# Side-chain preferences of a minibinder against the glycine cleavage system transcriptional repressor

The starting design is a 70-residue helical minibinder that lays its second and third helices across β-strands of the glycine cleavage system transcriptional repressor from Gammaproteobacteria. All structures and effects described here are computed predictions, and none rests on a binding measurement.

Target sequence: MTTPPSQREQFLVINAMGSEPTAMAQQLARLCVEQRCLIVSSRMSRHGSCSVLLLQVSGPWDALARLESLLPGIAKREKLSLSIGRSQPIEDRPQTLPYNVFVTAAQRPELLAELSQFFQLLGISIEELNSFTYLAQHTGTAMINLSLTIAIPAETQLSWLREQFLDFCDELNLDAVIEPWRPLH

Starting design: SRQQEILERLQRAVDRVARRDGDFGSRLHDNLDLMRQLRREGSLEAARVFAFAAETVAALVRAFFRRQAR

In silico complex, binder last:
Amino acid sequence: MTTPPSQREQFLVINAMGSEPTAMAQQLARLCVEQRCLIVSSRMSRHGSCSVLLLQVSGPWDALARLESLLPGIAKREKLSLSIGRSQPIEDRPQTLPYNVFVTAAQRPELLAELSQFFQLLGISIEELNSFTYLAQHTGTAMINLSLTIAIPAETQLSWLREQFLDFCDELNLDAVIEPWRPLH
Amino acid sequence: SRQQEILERLQRAVDRVARRDGDFGSRLHDNLDLMRQLRREGSLEAARVFAFAAETVAALVRAFFRRQAR
């Protein structure tokens, strides 16, 4: 027995880039309301004169189809670069537990790739990643702070993982920690 | 101010780290220096980076003293 397609919730993922962040957010959010779709998550960041807005939108199949058909017109009018993808809820995924990773180290261009590869080779998903580079005042050394949210499979031997991670960090001269995910304010 | 309270708390914690591990303490002081600079700047972006650095220092300090308790 299967649920009719019109009753299944689907997601549309919209990644927008433009120079007018507030107008971009207003226009896209208004369109979602007009098409009777719900924004279930959103994130916007400004990077100088360029801003990026990521939206996860839910609704019936026909509402999402209408929304998707209208997005190119808005992109042209508002001079946005859009990427649009369909997404579905993950129904039968293995259990994972969320953890935070914090790293501080001397900045190297390879660091993010090396850190990402470490987790990828162990089958550990990186769910969020943020980084910030700065100059240490007393040495003038370029430094980087990274934070990750990772999803560790429930069957993982955590003590083993921590040991592998510490060895990796020692080899690369990183100050780092893995700790259970903590909600912020 | 809340940022000043956070700085004072973390400064005391990092000073304790530095008494046990001077090199690690010195590296944590780099983040505290950044936080002071960001507090003086006072912009919204600076406040966000301040919070990022504070969370990083706090997590590293917690891990350091957790190891000491063994």

On binder helix 2, Phe24 and Arg27 meet target Asp175, Asn31 forms hydrogen bonds to the strands, and Leu34 rests on target Phe132 and Tyr134. Helix 3 runs from target Phe132, past Phe102, to Val177 and Glu179. The starting design serves as the current lead until a candidate improves on it.

## 1. E8D

Binder Glu8, on helix 1, has no stable contact with the target. Shortening it to aspartate is predicted to be harmful, and the lead is unchanged. The candidate has no reliable placement on the target. Contacts do not explain this, although aspartate's lower helix propensity may contribute.

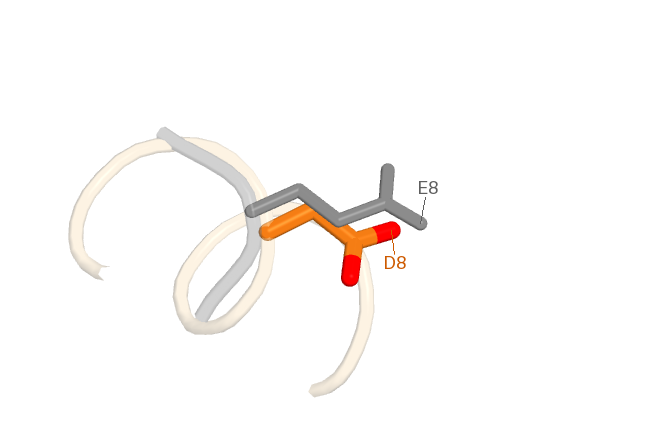
E8D, with the old side chain gray and the new one orange; target residues, blue in the close-ups, are too distant to appear. In every panel, a dashed line is a polar contact in that particular model; a bond that most other predictions lack is treated as absent in the text.

## 2. V49E

Glutamate replaces binder Val49, which rests on target Phe132 from helix 3. The modelled interaction gets much weaker, and the mutation is dropped. No well-defined binding arrangement remains, perhaps because a negative carboxylate is a poor neighbour for the electron-rich face of an aromatic ring.

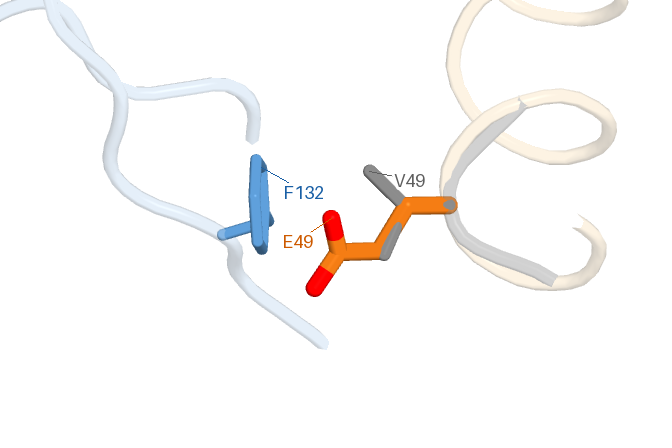
V49E, overlaid on the earlier design's pose, beside target Phe132.

## 3. L60K

Binder Leu60, on helix 3, lies against target Thr104, Asp175, Ala176 and Val177. Lysine here is predicted to destabilize the complex severely, so leucine stays. The candidate cannot be positioned with confidence. Partly burying a charge probably costs more than the nearby aspartate can repay.

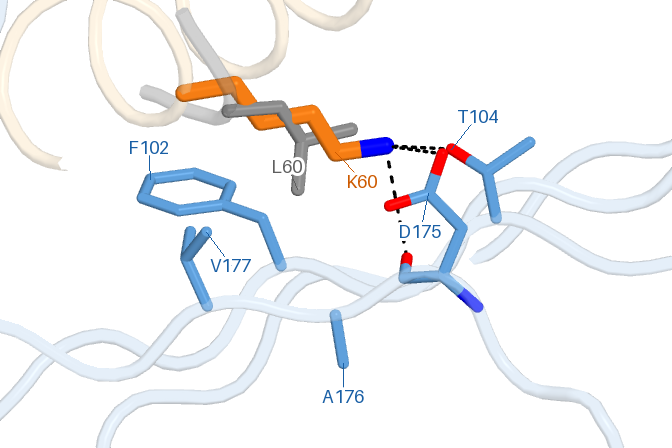
L60K among target Phe102, Thr104, Asp175, Ala176 and Val177.

## 4. V49K

Binder Val49, the neighbour of target Phe132, now becomes lysine. This is predicted to be helpful, and the candidate becomes the current lead. Lys49 keeps the contact with Phe132, while binder Leu60 loses touch with target Thr104. Lysine's methylene groups can lie along a ring, and its positive tip may add a cation–π attraction. The contrast with glutamate suggests that the sign of the charge matters.

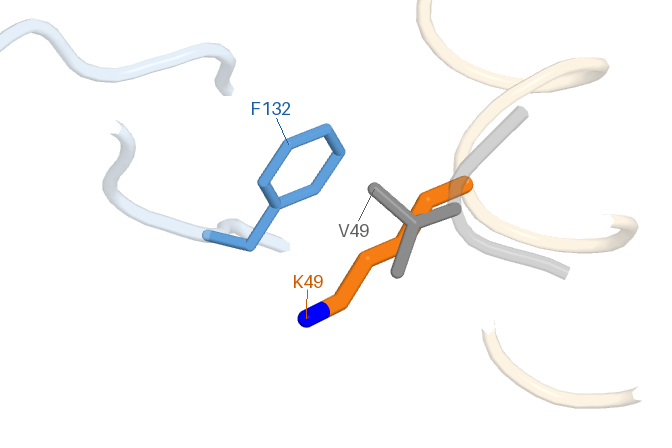
V49K beside target Phe132.

## 5. L60R

Arginine replaces binder Leu60, which in the current lead touches target Asp175, Ala176 and Val177. The change is predicted to be very harmful and is discarded. As with lysine, no dependable pose emerges, suggesting that this patch suits a compact hydrocarbon better than a long, charged side chain.

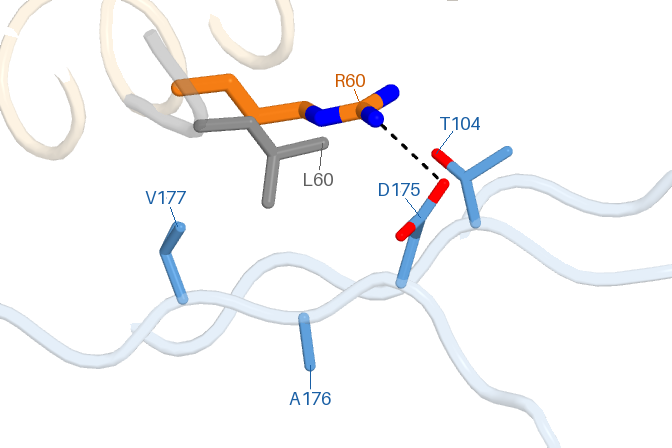
L60R with target Thr104, Asp175, Ala176 and Val177.

## 6. A59H

Binder Ala59, whose methyl group meets target Phe102 from helix 3, is enlarged to histidine. The modelled interaction gets weaker, and alanine is retained. His59 still touches Phe102 and hydrogen-bonds to target Glu179. Binder Arg66 also gains a salt bridge to Glu179, and binder Leu60 regains target Thr104. These added contacts do not account for the loss; crowding or desolvation of the imidazole may outweigh them.

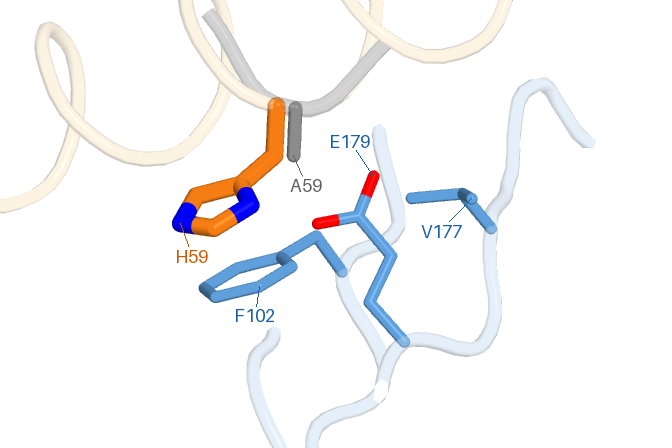
A59H near target Phe102, Val177 and Glu179.

## 7. H29R

Binder His29 lies on helix 2 but makes no persistent target contact. Arginine is predicted to be harmless here, without displacing the current lead. It does not engage the target either, which probably explains the indifference.

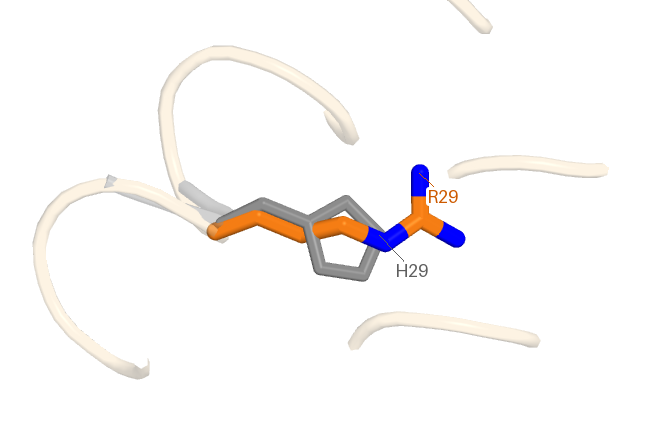
H29R, with no target residue near enough to draw.

## 8. F24W

Binder Phe24, which leans on target Asp175 from helix 2, becomes tryptophan. The mutation is predicted to destabilize the complex greatly and is not kept. Trp24 has no steady partner, and binder Arg66 now approaches the similarly charged target Arg162. The larger indole may not fit where the phenyl ring sits.

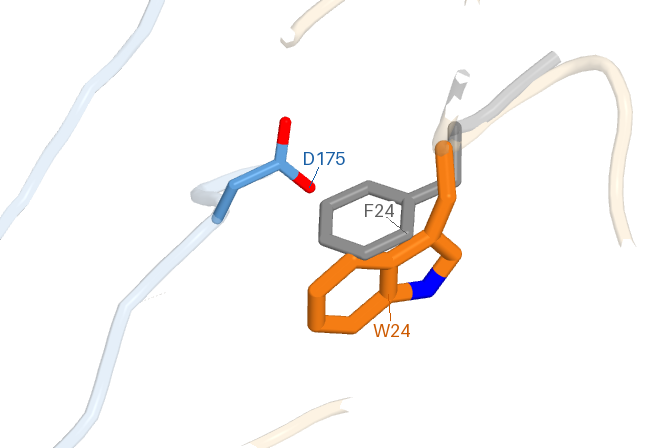
F24W beside target Asp175.

## 9. N31Y

Tyrosine replaces binder Asn31, which hydrogen-bonds to target Thr104, Tyr134 and Asn145. A far weaker modelled interaction results, so asparagine stays. Tyr31 touches and bonds to Asn145 alone. Binder Leu34 shifts from target Phe132 to Ala136 and Met143, and binder Gln37 bonds to the backbone of target Leu135. The bulky ring apparently breaks up a close-fitting polar network and displaces helix 2.

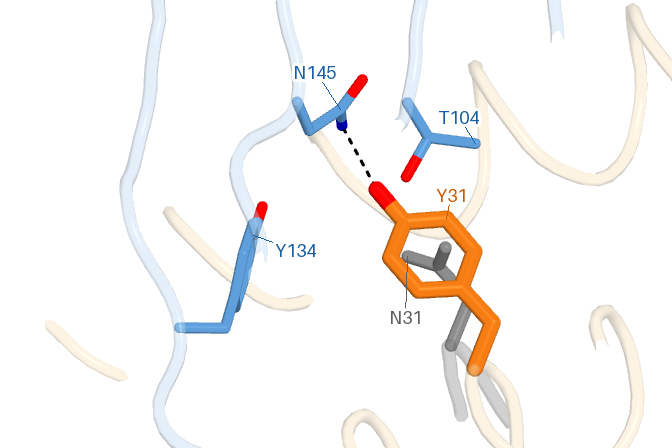
N31Y with target Thr104, Tyr134 and Asn145.

## 10. T56I

Binder Thr56, on helix 3, only grazes target Phe102, Val103, Thr104 and Asn145. Isoleucine in its place is predicted to stabilize the complex, making V49K+T56I the current lead. Ile56 settles against Phe102 and Asn145. It keeps threonine's β-branch but exchanges the hydroxyl for an ethyl group, which likely fills loosely packed space beside the aromatic ring.

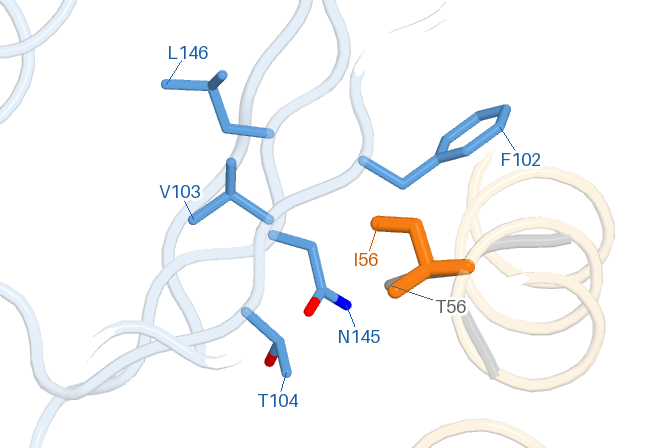
T56I among target Phe102, Val103, Thr104, Asn145 and Leu146.

## 11. L60I

Binder Leu60, seated on target Asp175, Ala176 and Val177, is exchanged for its isomer isoleucine. This is predicted to be harmful, and the current lead stands. Ile60 keeps Ala176 and reaches target Thr104 but gives up Asp175 and Val177, while binder Asp33 parts from target Gln137. Hydrophobicity alone seems insufficient, since moving the branch point changes which surface is covered.

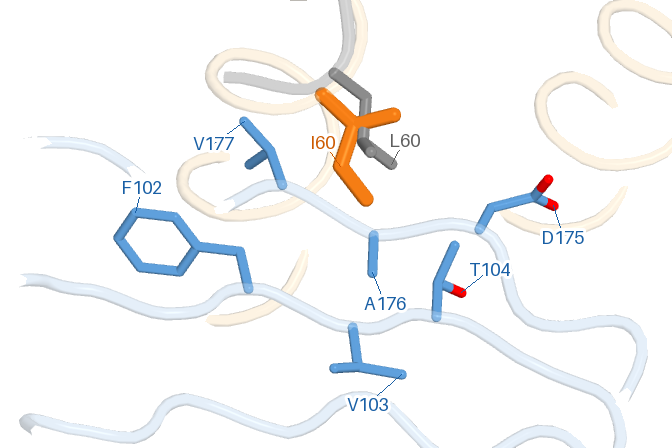
L60I with target Phe102, Val103, Thr104, Asp175, Ala176 and Val177.

## 12. F52M

Methionine replaces binder Phe52, on helix 3, which covers target Asn130, Ser131, Phe132, Asn145, Leu146 and Ser147. The modelled interaction gets stronger, and the mutation joins the current lead. Met52 keeps all these neighbours except Ser131, and binder Ile56 now also reaches target Thr104. A flexible thioether may follow the strands more closely than a rigid ring, letting the helix seat better.

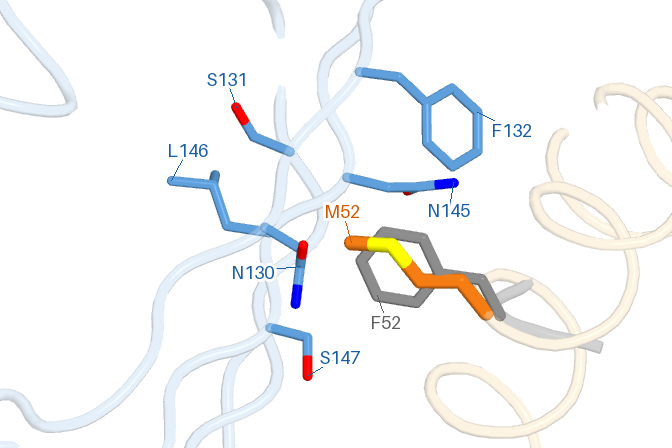
F52M over target Asn130, Ser131, Phe132, Asn145, Leu146 and Ser147.

## 13. D33T

Binder Asp33, on helix 2, touches Gln137 in a target loop. With threonine there, the modelled interaction is essentially unchanged, and the mutation is not carried forward. Thr33 makes the same contact, which therefore seems not to need a negative charge.

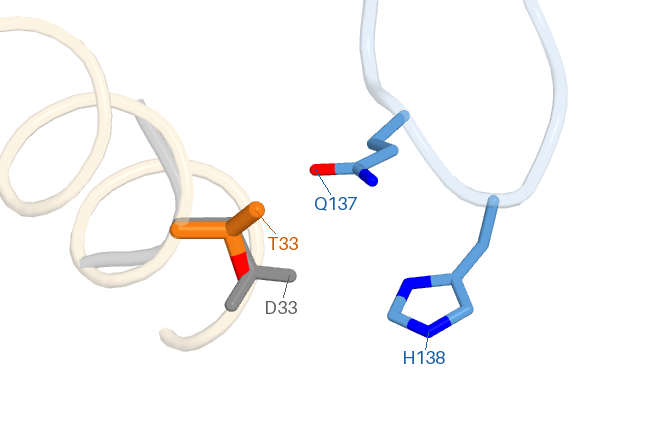
D33T near target Gln137 and His138.

## 14. F24Y

Binder Phe24, resting on target Asp175, gains a hydroxyl by becoming tyrosine. The change is predicted to be harmless, though the current lead keeps phenylalanine. Tyr24 preserves the contact, consistent with a site that accommodates a six-membered ring and gains little from the hydroxyl.

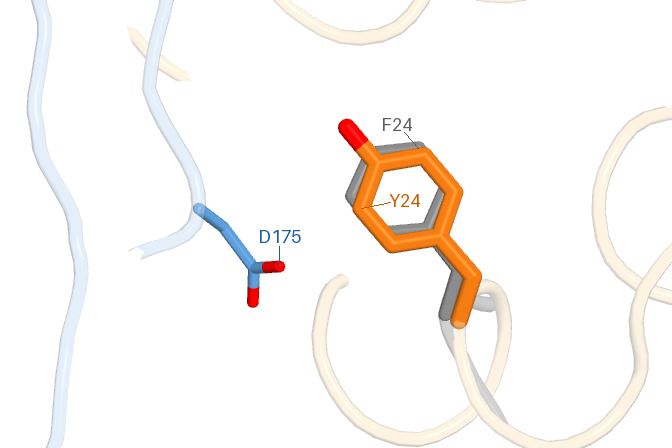
F24Y beside target Asp175.

## 15. F24E

The same binder ring against target Asp175 is now replaced by glutamate. This is predicted to be strongly harmful and is rejected. Glu24 puts its carboxylate near that of Asp175, so repulsion probably compounds the loss of ring packing.

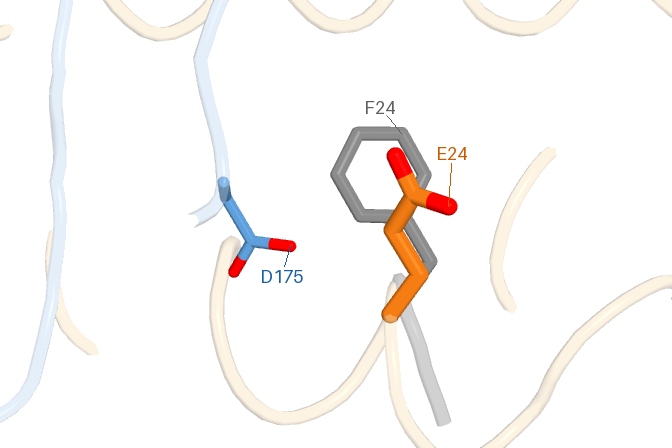
F24E beside target Asp175.

## 16. R62N

Binder Arg62, on helix 3, forms a salt bridge with target Glu179 but also lies near target Arg182. Asparagine is predicted to be neutral, leaving the current lead in place. Asn62 makes no lasting target contact. Removing an attraction and a repulsion together may roughly cancel.

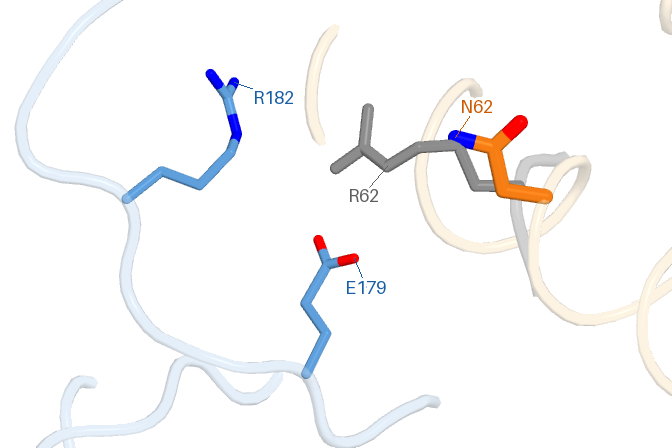
R62N with target Glu179 and Arg182.

## 17. I56S

Serine replaces binder Ile56, which lies against target Phe102, Thr104 and Asn145. The modelled interaction gets much weaker, so isoleucine remains. Ser56 touches only Phe102; binder Asn31 loses its hydrogen bond to Thr104, and binder Asp33 leaves target Gln137. Together with the threonine comparison, this suggests that nonpolar bulk here fills the interface and helps support neighbouring contacts.

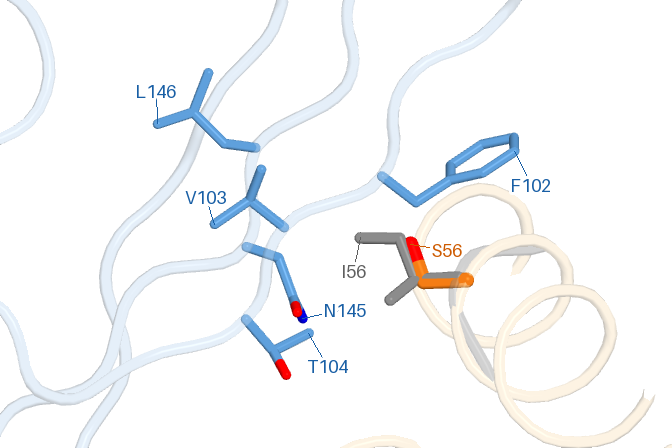
I56S among target Phe102, Val103, Thr104, Asn145 and Leu146.

## 18. R27L

Binder Arg27, on helix 2, both lies against target Asp175 and forms a salt bridge with it. Leucine is predicted to destabilize the complex and is not adopted. Leu27 touches target Thr104 and Asp175 but cannot pair with the charge, and binder Leu60 loses its Asp175 contact. The new packing apparently does not compensate for the salt bridge.

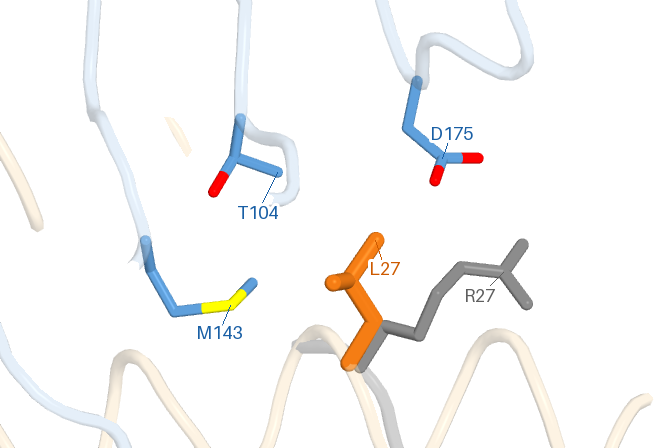
R27L near target Thr104, Met143 and Asp175.

## The final design

The best design is V49K+F52M+T56I, with all its mutations on helix 3. Its interface is confidently predicted, and its modelled interaction is far stronger than that of the starting design.

Final sequence: SRQQEILERLQRAVDRVARRDGDFGSRLHDNLDLMRQLRREGSLEAARKFAMAAEIVAALVRAFFRRQAR

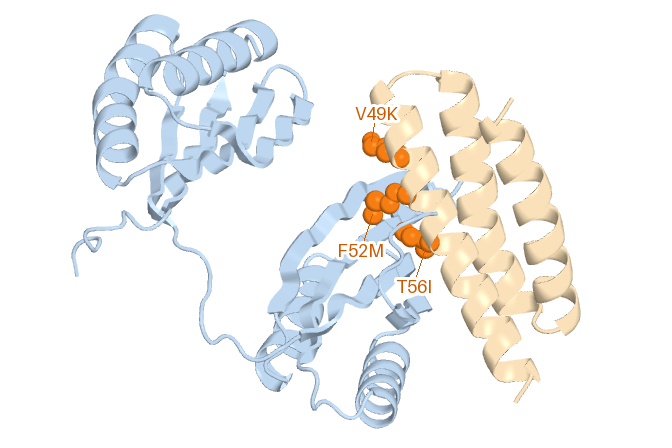
The final complex, with the target pale blue, the binder pale orange and the side chains that differ from the start as orange spheres.

## What the predictions favor

On binder helix 3, the predictions favor well-fitted nonpolar side chains against the target's strands: methionine at 52 across target Asn130, Phe132 and Asn145 to Ser147, isoleucine at 56 against target Phe102, Thr104 and Asn145, and leucine at 60 over target Asp175 to Val177. Position 49, beside target Phe132, prefers lysine, and position 59 does better with alanine than with histidine.

On binder helix 2, they favor asparagine at 31 for its hydrogen bonds to target Thr104, Tyr134 and Asn145. Target Asp175 is best served by a salt-bridging arginine at 27 and by phenylalanine or tyrosine at 24. Binder positions 29, 33 and 62 tolerate the substitutions tried.

The predictions argue against negative charge at binder positions 24 and 49, positive charge or β-branching at 60, oversized rings at 24 and 31, a small polar residue at 56, and loss of the charge at 27. Even away from the interface, they disfavor aspartate at 8.